# Mutating a nanobody against the FeoA-like domain protein of *Helicobacter fennelliae*

Target, the ferrous iron transporter FeoA-like domain-containing protein: MQTPNTKNTALITLDKCKKNHRYTIASIAIPNESLRERFISMGITKGADFTLLYTSLKNLTYSIQINCSQIALRKNEAKLINVVEKLCPNTIKSSHK

Binder, the starting nanobody: QVQLQESGGGLVQAGGSLRLSCAASGHTFSIIATGWFRQAPGKEREFVGAIVWVDGRTSYADSVKDRFTISRDNAKNTVYLEMNNLKPEDTAVYYCAAIVFATGTVEERELYSYWGQGTQVTVSS

Predicted starting complex, target first:
């Protein structure tokens, strides 16, 4: 079993993600029911994986690839989504190279 | 609105093992990570290790790496600290704590919003 990286794990919100990096949703701060319904309909749930594809000029929107769909989030929505970077398969050493 | 309760502390001889538990209740959906900290008399509370709930990855302080293991029981909202090859310098009150807002790294004490009451671990030589 591969020992985890000795650097401490960084916990960030989605608005601070790096383009073309993969992340797992660790938790979501839901302020109201309409946003809950919106996030559920887009597949934004704890445990879901996504890739940040691009952001708009001035980082007002965040386009992500999640559950085989591309969706756009406003910055105020992205700030509600707590994430951890998903470990790359070659970081978790596999039997195949 | 998260409550944490440690258990499993006690007296153990050097070289022995002990398993601590941290049971979470309340709004446990909000928990991103559980950390273990310890405080010896006259010293500042120090980071021991942490586990991220969603994927189970762990981080440890250098002083306990390879001797301590943190795990989580998916069904029980309970995190464990398995301490092996214990030394007298591991004597401390052990606290579990929870992160519910993500703005830093798991070693940062300031990220932890909820804390248990602590459990005493005493390692005799």
């Amino acid at each position: 079993m591969q020992t985890p990286n000795t650097k401490n794990t960084a916990l960030i919100t989605l608005d601070k993600c790096k383009k073309n990096h993969r992340y797992t949703i660790a938790s979501i701060a839901i302020p109201n029911e309409s946003l809950r319904e919106r996030f559920i309909s887009m597949g934004i749930t704890k445990g879901a994986d996504f890739t940040l594809l691009y952001t708009s000029l001035k980082n007002l929107t965040y386009s992500i690839q999640i559950n085989c769909s591309q969706i756009a989030l406003r910055k105020n929505e992205a700030k509600l989504i707590n994430v951890v970077e998903k470990l790359c398969p070659n970081t978790i050493k596999s039997s195949h190279k | 609105q998260v409550q944490l309760q440690e258990s499993g502390g006690g007296l153990v001889q050097a070289g022995g093992s002990l398993r601590l538990s941290c049971a979470a209740s309340g709004h446990t959906f909000s928990i991103i990570a559980t950390g273990w900290f310890r405080q010896a008399p006259g010293k500042e509370r120090e980071f021991v290790g942490a586990i991220v709930w969603v994927d189970g990855r762990t981080s440890y302080a250098d002083s306990v790496k390879d001797r301590f293991t943190i795990s989580r029981d998916n069904a029980k909202n309970t995190v464990y600290l398995e301490m092996n090859n214990l030394k007298p310098e591991d004597t401390a009150v052990y606290y579990c704590a929870a992160i519910v807002f993500a703005t830093g790294t798991v070693e940062e004490r300031e990220l932890y919003s909820y804390w248990g009451q602590g459990t005493q671990v005493t390692v005799s030589s």

## The site

FeoA-type proteins are associated with ferrous iron uptake in bacteria. Structures and outcomes alike in this section are computed: they come from structure prediction, and no binding has been measured. Binder residues are numbered sequentially along the chain shown, not by an antibody scheme.

The starting nanobody uses all three CDRs. In CDR1, I32 rests against target L11 and N82. In CDR2, V54 covers T24 and A26, while R57 lies against T9, V84 and L87 and its side chain hydrogen-bonds to the backbone of E85. S59 hydrogen-bonds to T9. In CDR3, I99 and A102 meet L11, and G104 and V106 pair backbone to backbone with L11 and T9. The target surface is thus largely apolar strand, bordered by a polar N-terminal loop and, near CDR1, by the lysine K46. This nanobody is the first reference; a mutant replaces it only when its predicted binding is stronger.

## CDR1 and CDR2 over L11 and K46

The first mutant carries I32F and R57K. I32 touches L11 and N82; R57 holds T9, V84, L87 and the backbone of E85. Together, I32F and R57K are predicted to render the binder much less potent at binding the target than the reference, which stays in place. The model finds no dependable placement, so no new contacts can be read. The larger phenylalanine may be hard to fit at position 32, but R57K could equally be responsible.

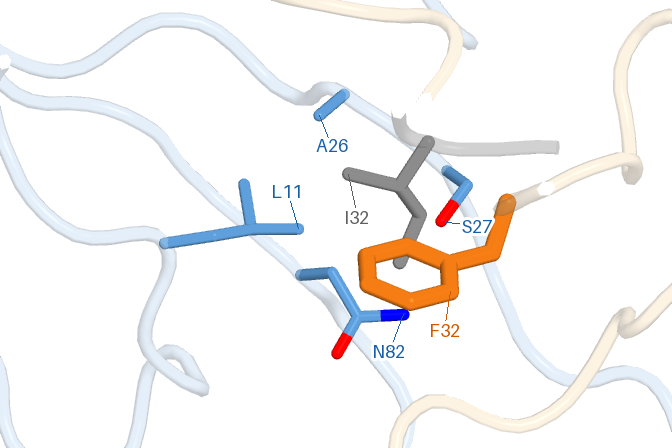
Close-up of I32F with target residues L11, A26, S27 and N82; the old side chain is gray, the new one orange and the target blue. The close-ups each come from a single predicted structure, whose polar contacts are dashed; the text follows the consensus of the predictions, so the two can differ.

The next mutant combines I31Q and I99L. I31 only skims K46, whereas I99 sits on L11. Predicted binding after I31Q and I99L is much weaker, and the reference is kept. Again the interface is not reliably placed. The known contacts do not explain so large a drop, since leucine is as apolar as isoleucine.

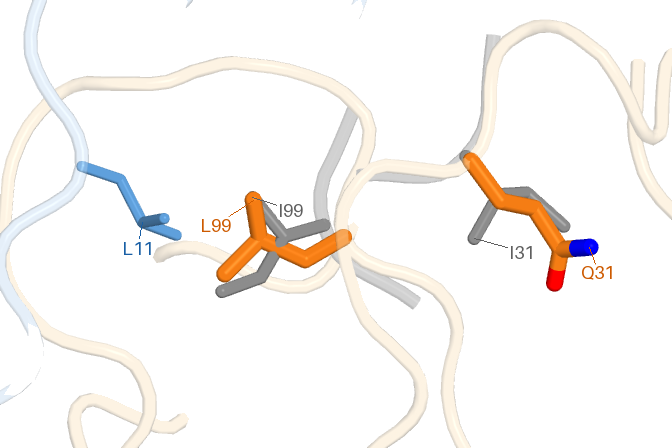
Close-up of I99L and I31Q with target residue L11.

I31S and W53E come next. I31 makes only slight contact with K46, and W53 has no lasting contact with the target. Here is the call for I31S with W53E: predicted binding is up, and this mutant becomes the reference. E53 now lies against K46 and forms a salt bridge with it, and the backbone of S31 hydrogen-bonds to K46. I32 gains A26 and S27, and V54 gains K46, while A102 loses its packing against L11, I12 and N82. The likely reason is charge: an acidic side chain now faces a basic one. The share due to I31S is unknown.

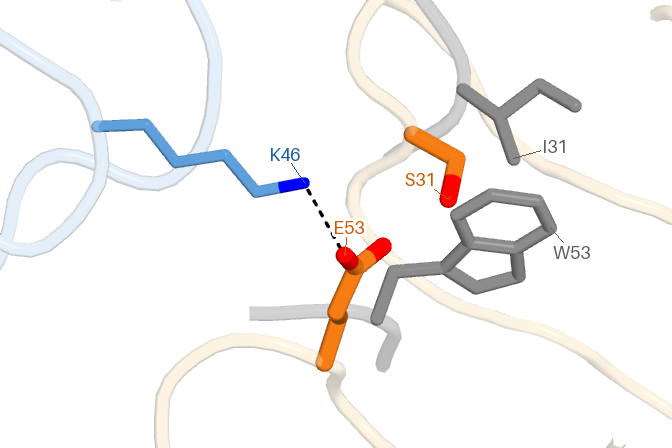
Close-up of I31S and W53E with target residue K46.

## The N-terminal loop and the L11 strand

S30G, R57N and S59G are made together. S30 lies loosely near K46, R57 keeps the contacts described above, and the side chain of S59 now hydrogen-bonds to the backbone of T6. The S30G, R57N, S59G variant is predicted to bind less strongly, so the reference stands. N57 merely grazes T9, and G59 has only loose contact with N5, T6 and K7. Asparagine is shorter than arginine and uncharged, which may explain part of the loss.

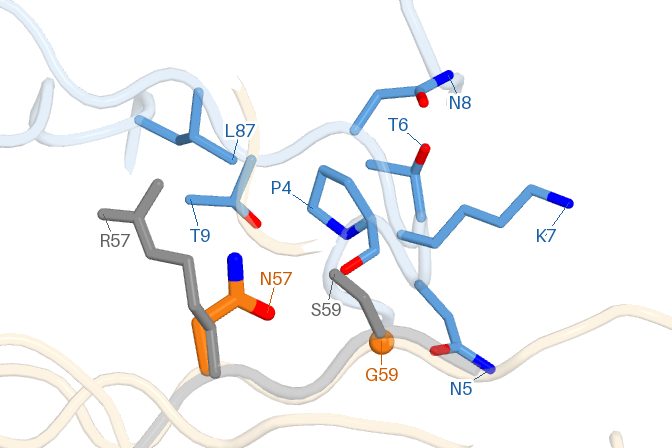
Close-up of R57N and S59G with target residues P4, N5, T6, K7, N8, T9 and L87.

The following mutant pairs R57T with G104D. Besides the R57 contacts, it alters G104, whose backbone pairs with that of L11. The combination is likely, relative to the reference, strongly detrimental to binding the target in the model; the reference is retained. No trustworthy pose emerges. Glycine has no side chain, so the bulk of an aspartate may be unwelcome here, though R57T is not separated from it.

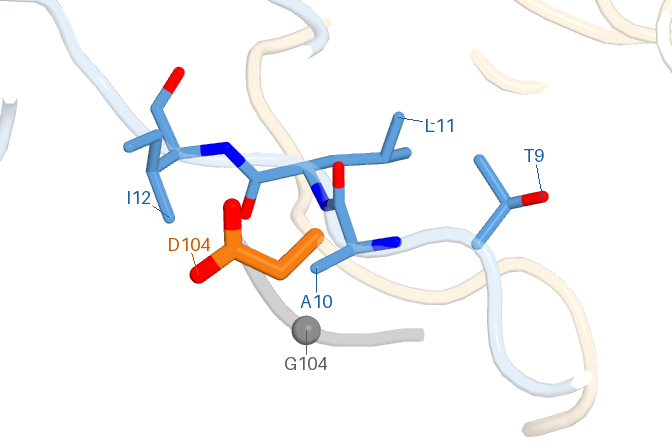
Close-up of G104D, laid onto the earlier design's pose, with target residues T9, A10, L11 and I12.

## The F101 pocket

I32N and F101H change two apolar residues. I32 touches L11, A26, S27 and N82; F101 reaches T13, I28, A29, L80, I81 and N82. Predicted binding of the target after I32N and F101H deteriorates sharply, and the reference remains. N32 keeps L11 and hydrogen-bonds to S27, but H101 has only loose contact with S27, A29 and N82. The backbone bonds from S31 to K46 and from V100 to S27 disappear. Polar side chains among apolar neighbors are a plausible cause, with the two mutations unresolved.

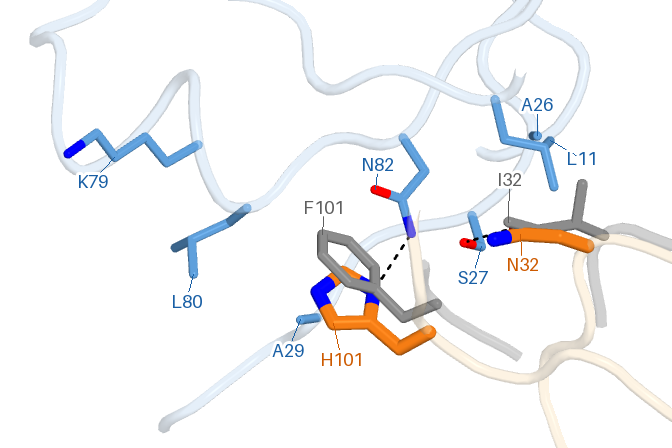
Close-up of F101H and I32N with target residues L11, A26, S27, A29, K79, L80 and N82.

Another mutant joins S31G, F101L and T105N. S31 offers its backbone to K46, F101 fills the pocket just described, and T105 rests on N8. The triple mutation may render the binder far less potent at binding the target, according to the prediction, so the reference holds. G31 keeps its backbone bond. L101, however, meets only A29, and N105 only skims N8, T9 and A10. Leucine is smaller than phenylalanine and not aromatic; the poorer pocket contact may contribute, but three changes came together.

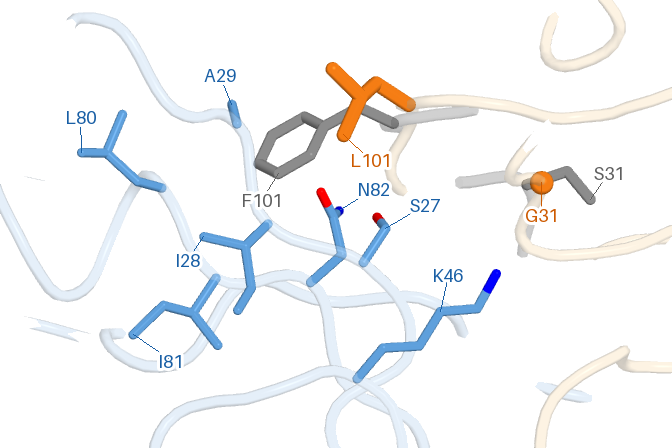
Close-up of F101L and S31G with target residues S27, I28, A29, K46, L80, I81 and N82.

## D55, S59 and T105 along the loop

In the D55T, T105A mutant, D55 starts with slight contact to V84, and T105 rests on N8. Predicted binding after D55T and T105A is much weaker, leaving the reference unchanged. T55 sits loosely near T24, A105 has little hold on T9 and A10, and R57 loses V84. These small contact changes do not account for the size of the drop.

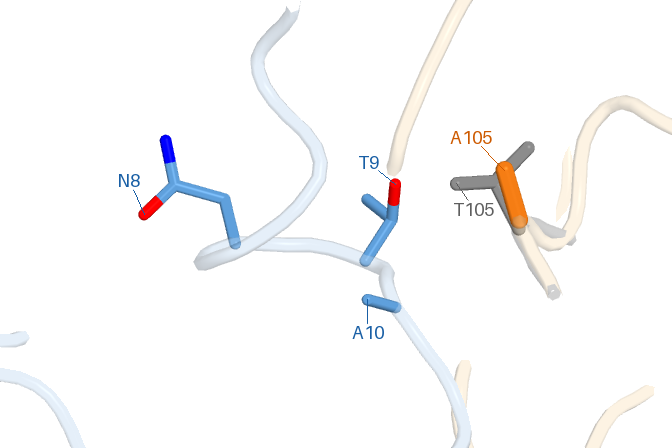
Close-up of T105A with target residues N8, T9 and A10.

D55N and S59T are tested against the same reference, where D55 skims V84 and the S59 side chain bonds to the backbone of T6. Here is the call for D55N with S59T: predicted binding is down, and the reference is kept. N55 stays loosely near V84, T59 has only slight contact with T9, and R57 again loses V84. The missing bond to T6 may matter, though D55N also removes a negative charge.

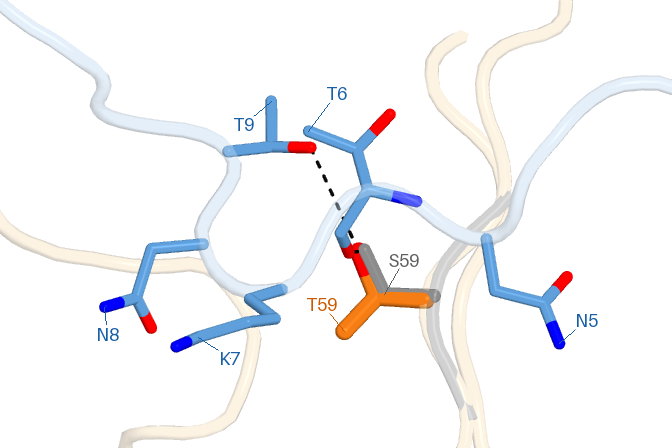
Close-up of S59T with target residues N5, T6, K7, N8 and T9.

## CDR1 and the tip of CDR3

S31W and F101V alter the backbone partner of K46 and the occupant of the F101 pocket. The S31W, F101V variant is predicted to bind far less strongly, and the reference persists. W31 lies loosely by A26 and K46 without the backbone bond, although F29 gains one to K46. V101 just reaches N82. I32 loses A26 and S27, and E53 loses its packing against K46. The bulk of tryptophan may disturb its neighbors, but F101V is a confounding change.

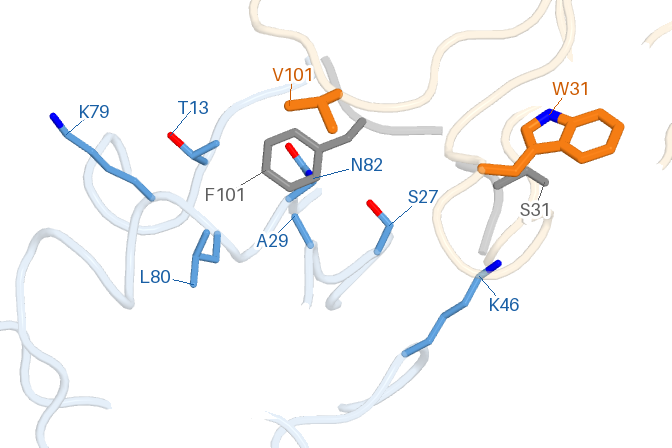
Close-up of F101V and S31W with target residues T13, S27, A29, K46, K79, L80 and N82.

A102T is made with T103L. The backbone of A102 hydrogen-bonds to N82, and T103 has slight contact with L11 and I12. This pair is likely, relative to the reference, highly detrimental to binding the target in the model, so the reference does not move. The pose is not reliable. Both new side chains are larger, and crowding is a reasonable guess.

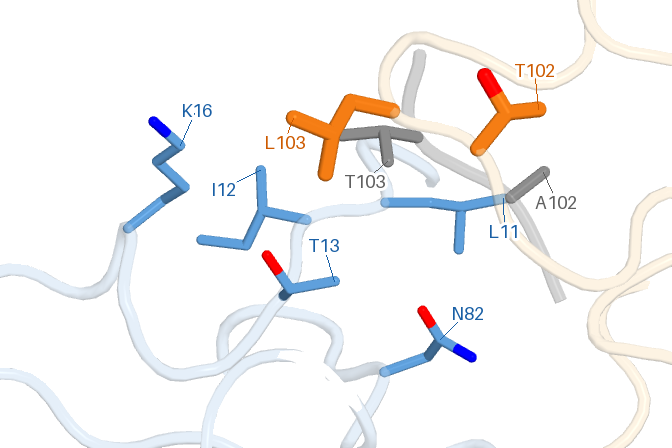
Close-up of T103L and A102T with target residues L11, I12, T13, K16 and N82.

S30Y, V100Q and F101Y form the next mutant. S30 is loosely near K46, the V100 backbone bonds to S27, and F101 fills its pocket. Predicted binding of the target after these three mutations deteriorates, and the reference is kept. Y30 skims S27 and K46, and Q100 keeps the backbone bond. Y101 rests on S27, I28 and A29 and its side chain bonds to the backbone of I28, but T13, L80, I81 and N82 are lost. Tyrosine remains aromatic; its polar hydroxyl may suit the apolar pocket less well.

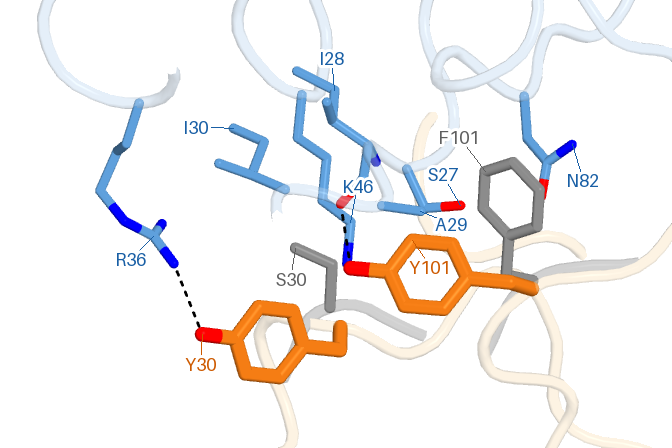
Close-up of F101Y and S30Y with target residues S27, I28, A29, I30, R36, K46 and N82.

## Positions 31, 52 and 102, and the CDR3 glycines

S31I, V52I and A102G span all three loops. S31 bonds to K46 through its backbone, V52 touches T9, and A102 bonds to N82 through its backbone. The combination may render the binder more potent at binding the target, by prediction, and it becomes the new reference. I31 and G102 keep those backbone bonds, while I52 covers V84 as well as T9. F29 gains a backbone bond to K46, and the R57 side chain gains one to the backbone of N8. R57 gives up T9, and F101 gives up I28 and I81. Isoleucine is slightly larger than valine, which may explain the added V84 contact; no single mutation can be credited.

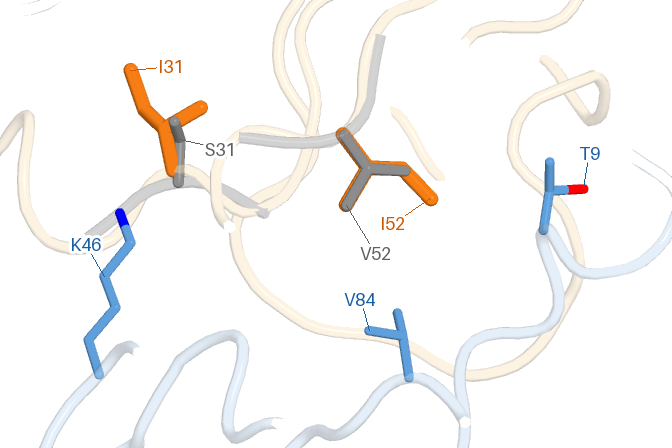
Close-up of V52I and S31I with target residues T9, K46 and V84.

F101A and G104S follow. F101 now touches T13, A29, L80 and N82, and G104 still pairs with the backbone of L11. Predicted binding after F101A and G104S is much weaker, and the reference stays. No reliable pose is available. The added side chain at position 104 may interfere, but the effect of F101A cannot be separated.

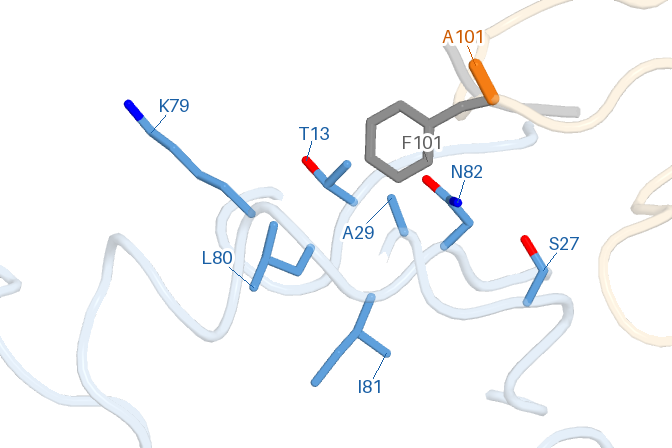
Close-up of F101A with target residues T13, S27, A29, K79, L80, I81 and N82.

## R57 and the T9 edge

F29L, R57Y and S59I are combined. The F29 backbone bonds to K46; the R57 side chain bonds to the backbones of N8 and E85 and lies on N8, V84 and L87; S59 has loose contact with N5, T6 and T9. Here is the call for this triple mutant: predicted binding is down, and the reference is retained. L29 keeps its bond, I59 covers T9, and V106 pairs with the T9 backbone. Y57, though, touches only N8 and T9, and I52 loses T9. Tyrosine lacks arginine's charge and forms neither of its hydrogen bonds here, a likely contributor.

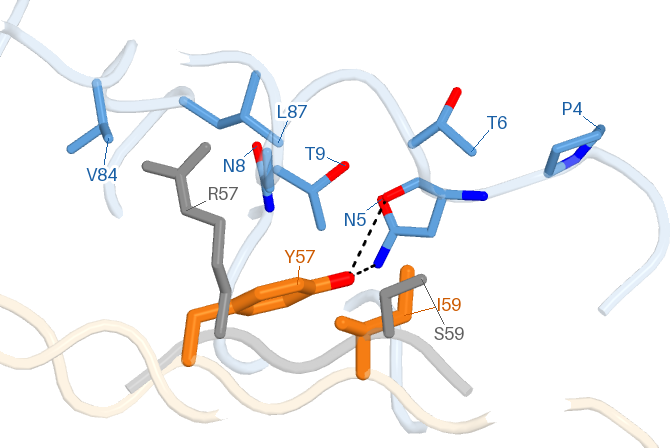
Close-up of R57Y and S59I with target residues P4, N5, T6, N8, T9, V84 and L87.

I32V and V106Y exchange a residue on L11, A26, S27 and N82 and another on T9. The I32V, V106Y variant is predicted to bind about as strongly, so the reference is not replaced. V32 keeps L11 and A26, and Y106 covers T9 and L11. I52 shifts from T9 and V84 to T6, V54 loses A26, and L111 gains L11. Valine is apolar like isoleucine, and the gains and losses may roughly cancel.

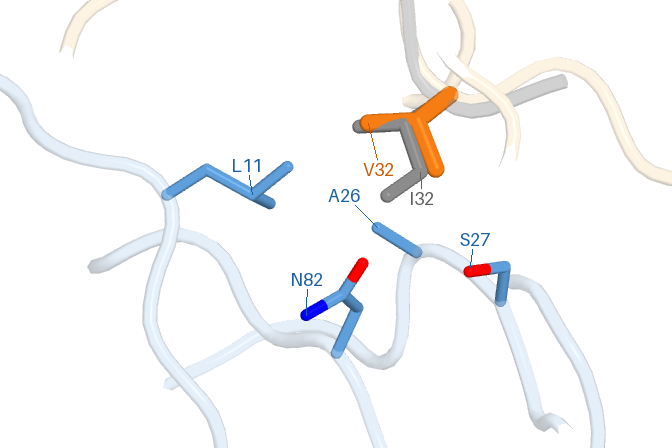
Close-up of I32V with target residues L11, A26, S27 and N82.

T58P, T103L and T105Y affect residues with modest roles: T58 is loosely near N5, T103 rests on I12, and T105 skims T9 and A10. The three together are likely, relative to the reference, severely detrimental to binding the target in the model. The reference holds, and the mutant has no dependable pose. Proline restricts the backbone and the other two side chains are bulkier, so any of the three could be at fault.

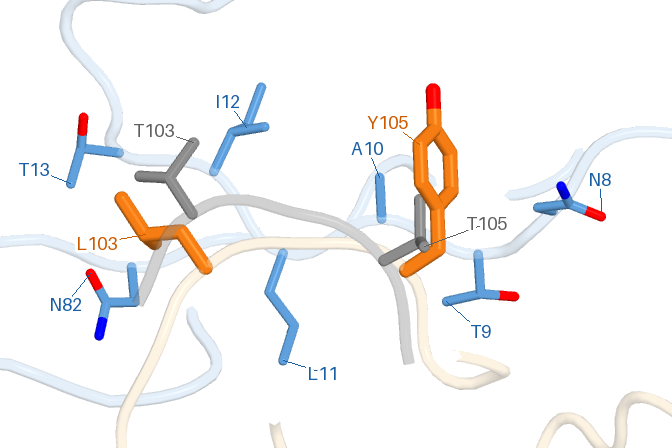
Close-up of T103L and T105Y with target residues N8, T9, A10, L11, I12, T13 and N82.

## Around S27 and K46

F29S, F101G and S113A remove two aromatic rings and a hydroxyl. F29 bonds to K46 through its backbone, F101 touches T13, A29, L80 and N82, and S113 has no lasting contact. Predicted binding of the target after these mutations remains comparable, and the reference is kept. S29 retains its backbone bond, but G101 only grazes N82, and V100 and G102 lose their backbone bonds to S27 and N82. The contacts do not explain why so little changes, and the result warns against treating the F101 ring as indispensable.

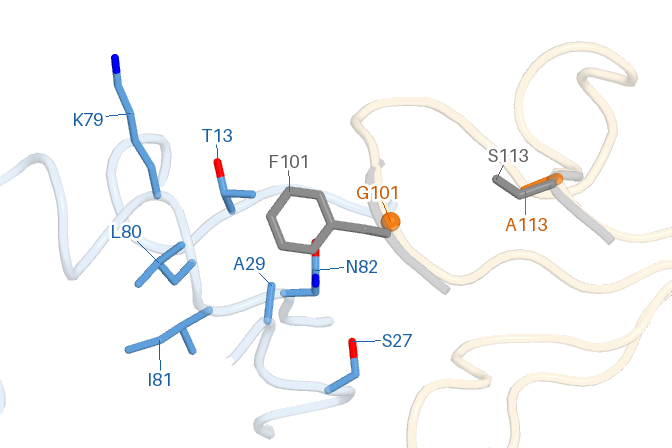
Close-up of F101G and S113A with target residues T13, S27, A29, K79, L80, I81 and N82.

T28Q and V100H alter a residue loosely near K46 and one whose backbone bonds to S27. Together they may render the binder less potent at binding the target, by prediction, and the reference stands. Q28 stays loosely near K46, and H100 keeps the backbone bond, so the contacts give no clear reason.

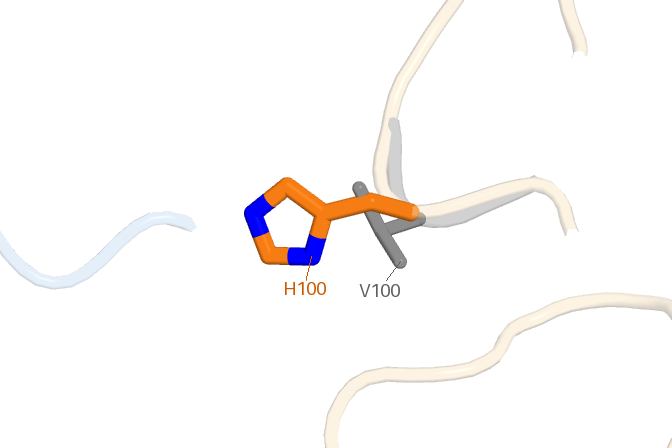
Close-up of V100H, with no target residue close enough to be drawn.

## The final design

The overall best is the S31I, V52I, A102G mutant. It differs from the starting nanobody by V52I, W53E and A102G, position 31 having returned to isoleucine. Its predicted binding is much stronger than that of the start, and its interface is modelled with confidence.

Final nanobody: QVQLQESGGGLVQAGGSLRLSCAASGHTFSIIATGWFRQAPGKEREFVGAIIEVDGRTSYADSVKDRFTISRDNAKNTVYLEMNNLKPEDTAVYYCAAIVFGTGTVEERELYSYWGQGTQVTVSS

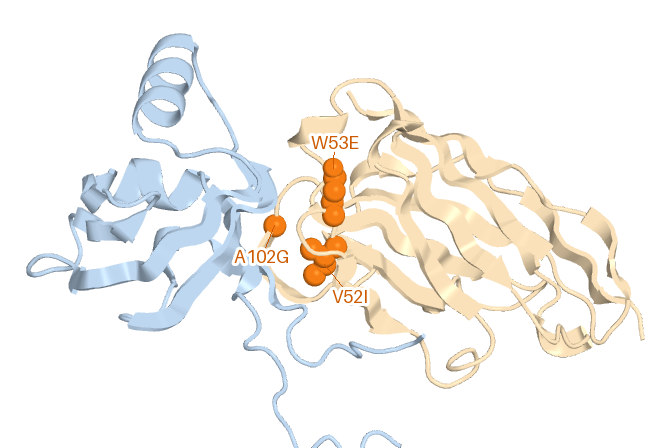
The whole final complex, with the target pale blue, the binder pale orange and the side chains that differ from the start shown as orange spheres.

## What this target wants from a binder

The predictions favor an acidic side chain facing target K46, as E53 provides, although W53E was only seen together with I31S. Nearby, the backbone of position 31 matters more visibly than its side chain: serine and isoleucine both occur in designs predicted to improve.

Over L11 and A26, position 32 favors a mid-sized aliphatic residue. Valine keeps predicted binding level in its mutant, while phenylalanine and asparagine appear only in mutants predicted to be much weaker. Isoleucine at position 52 suits T9 and V84, with the credit shared.

At the N-terminal loop and E85, arginine at position 57 is the best-supported choice. Lysine, asparagine, threonine and tyrosine all occur in mutants predicted to be weaker, though never alone. S59 is likewise best left as serine on present evidence.

In CDR3, the predictions favor glycine at position 104 and a small residue at 102, and they advise against leucine at 103. T105 is also best kept, since asparagine, alanine and tyrosine all accompany large predicted losses. Phenylalanine at 101 fills an apolar pocket, and most replacements coincide with a predicted loss of affinity, yet the glycine mutant is predicted to hold level, so its importance remains open. Because nearly every lesson rests on combined mutations, single changes at these positions would be the most informative next test.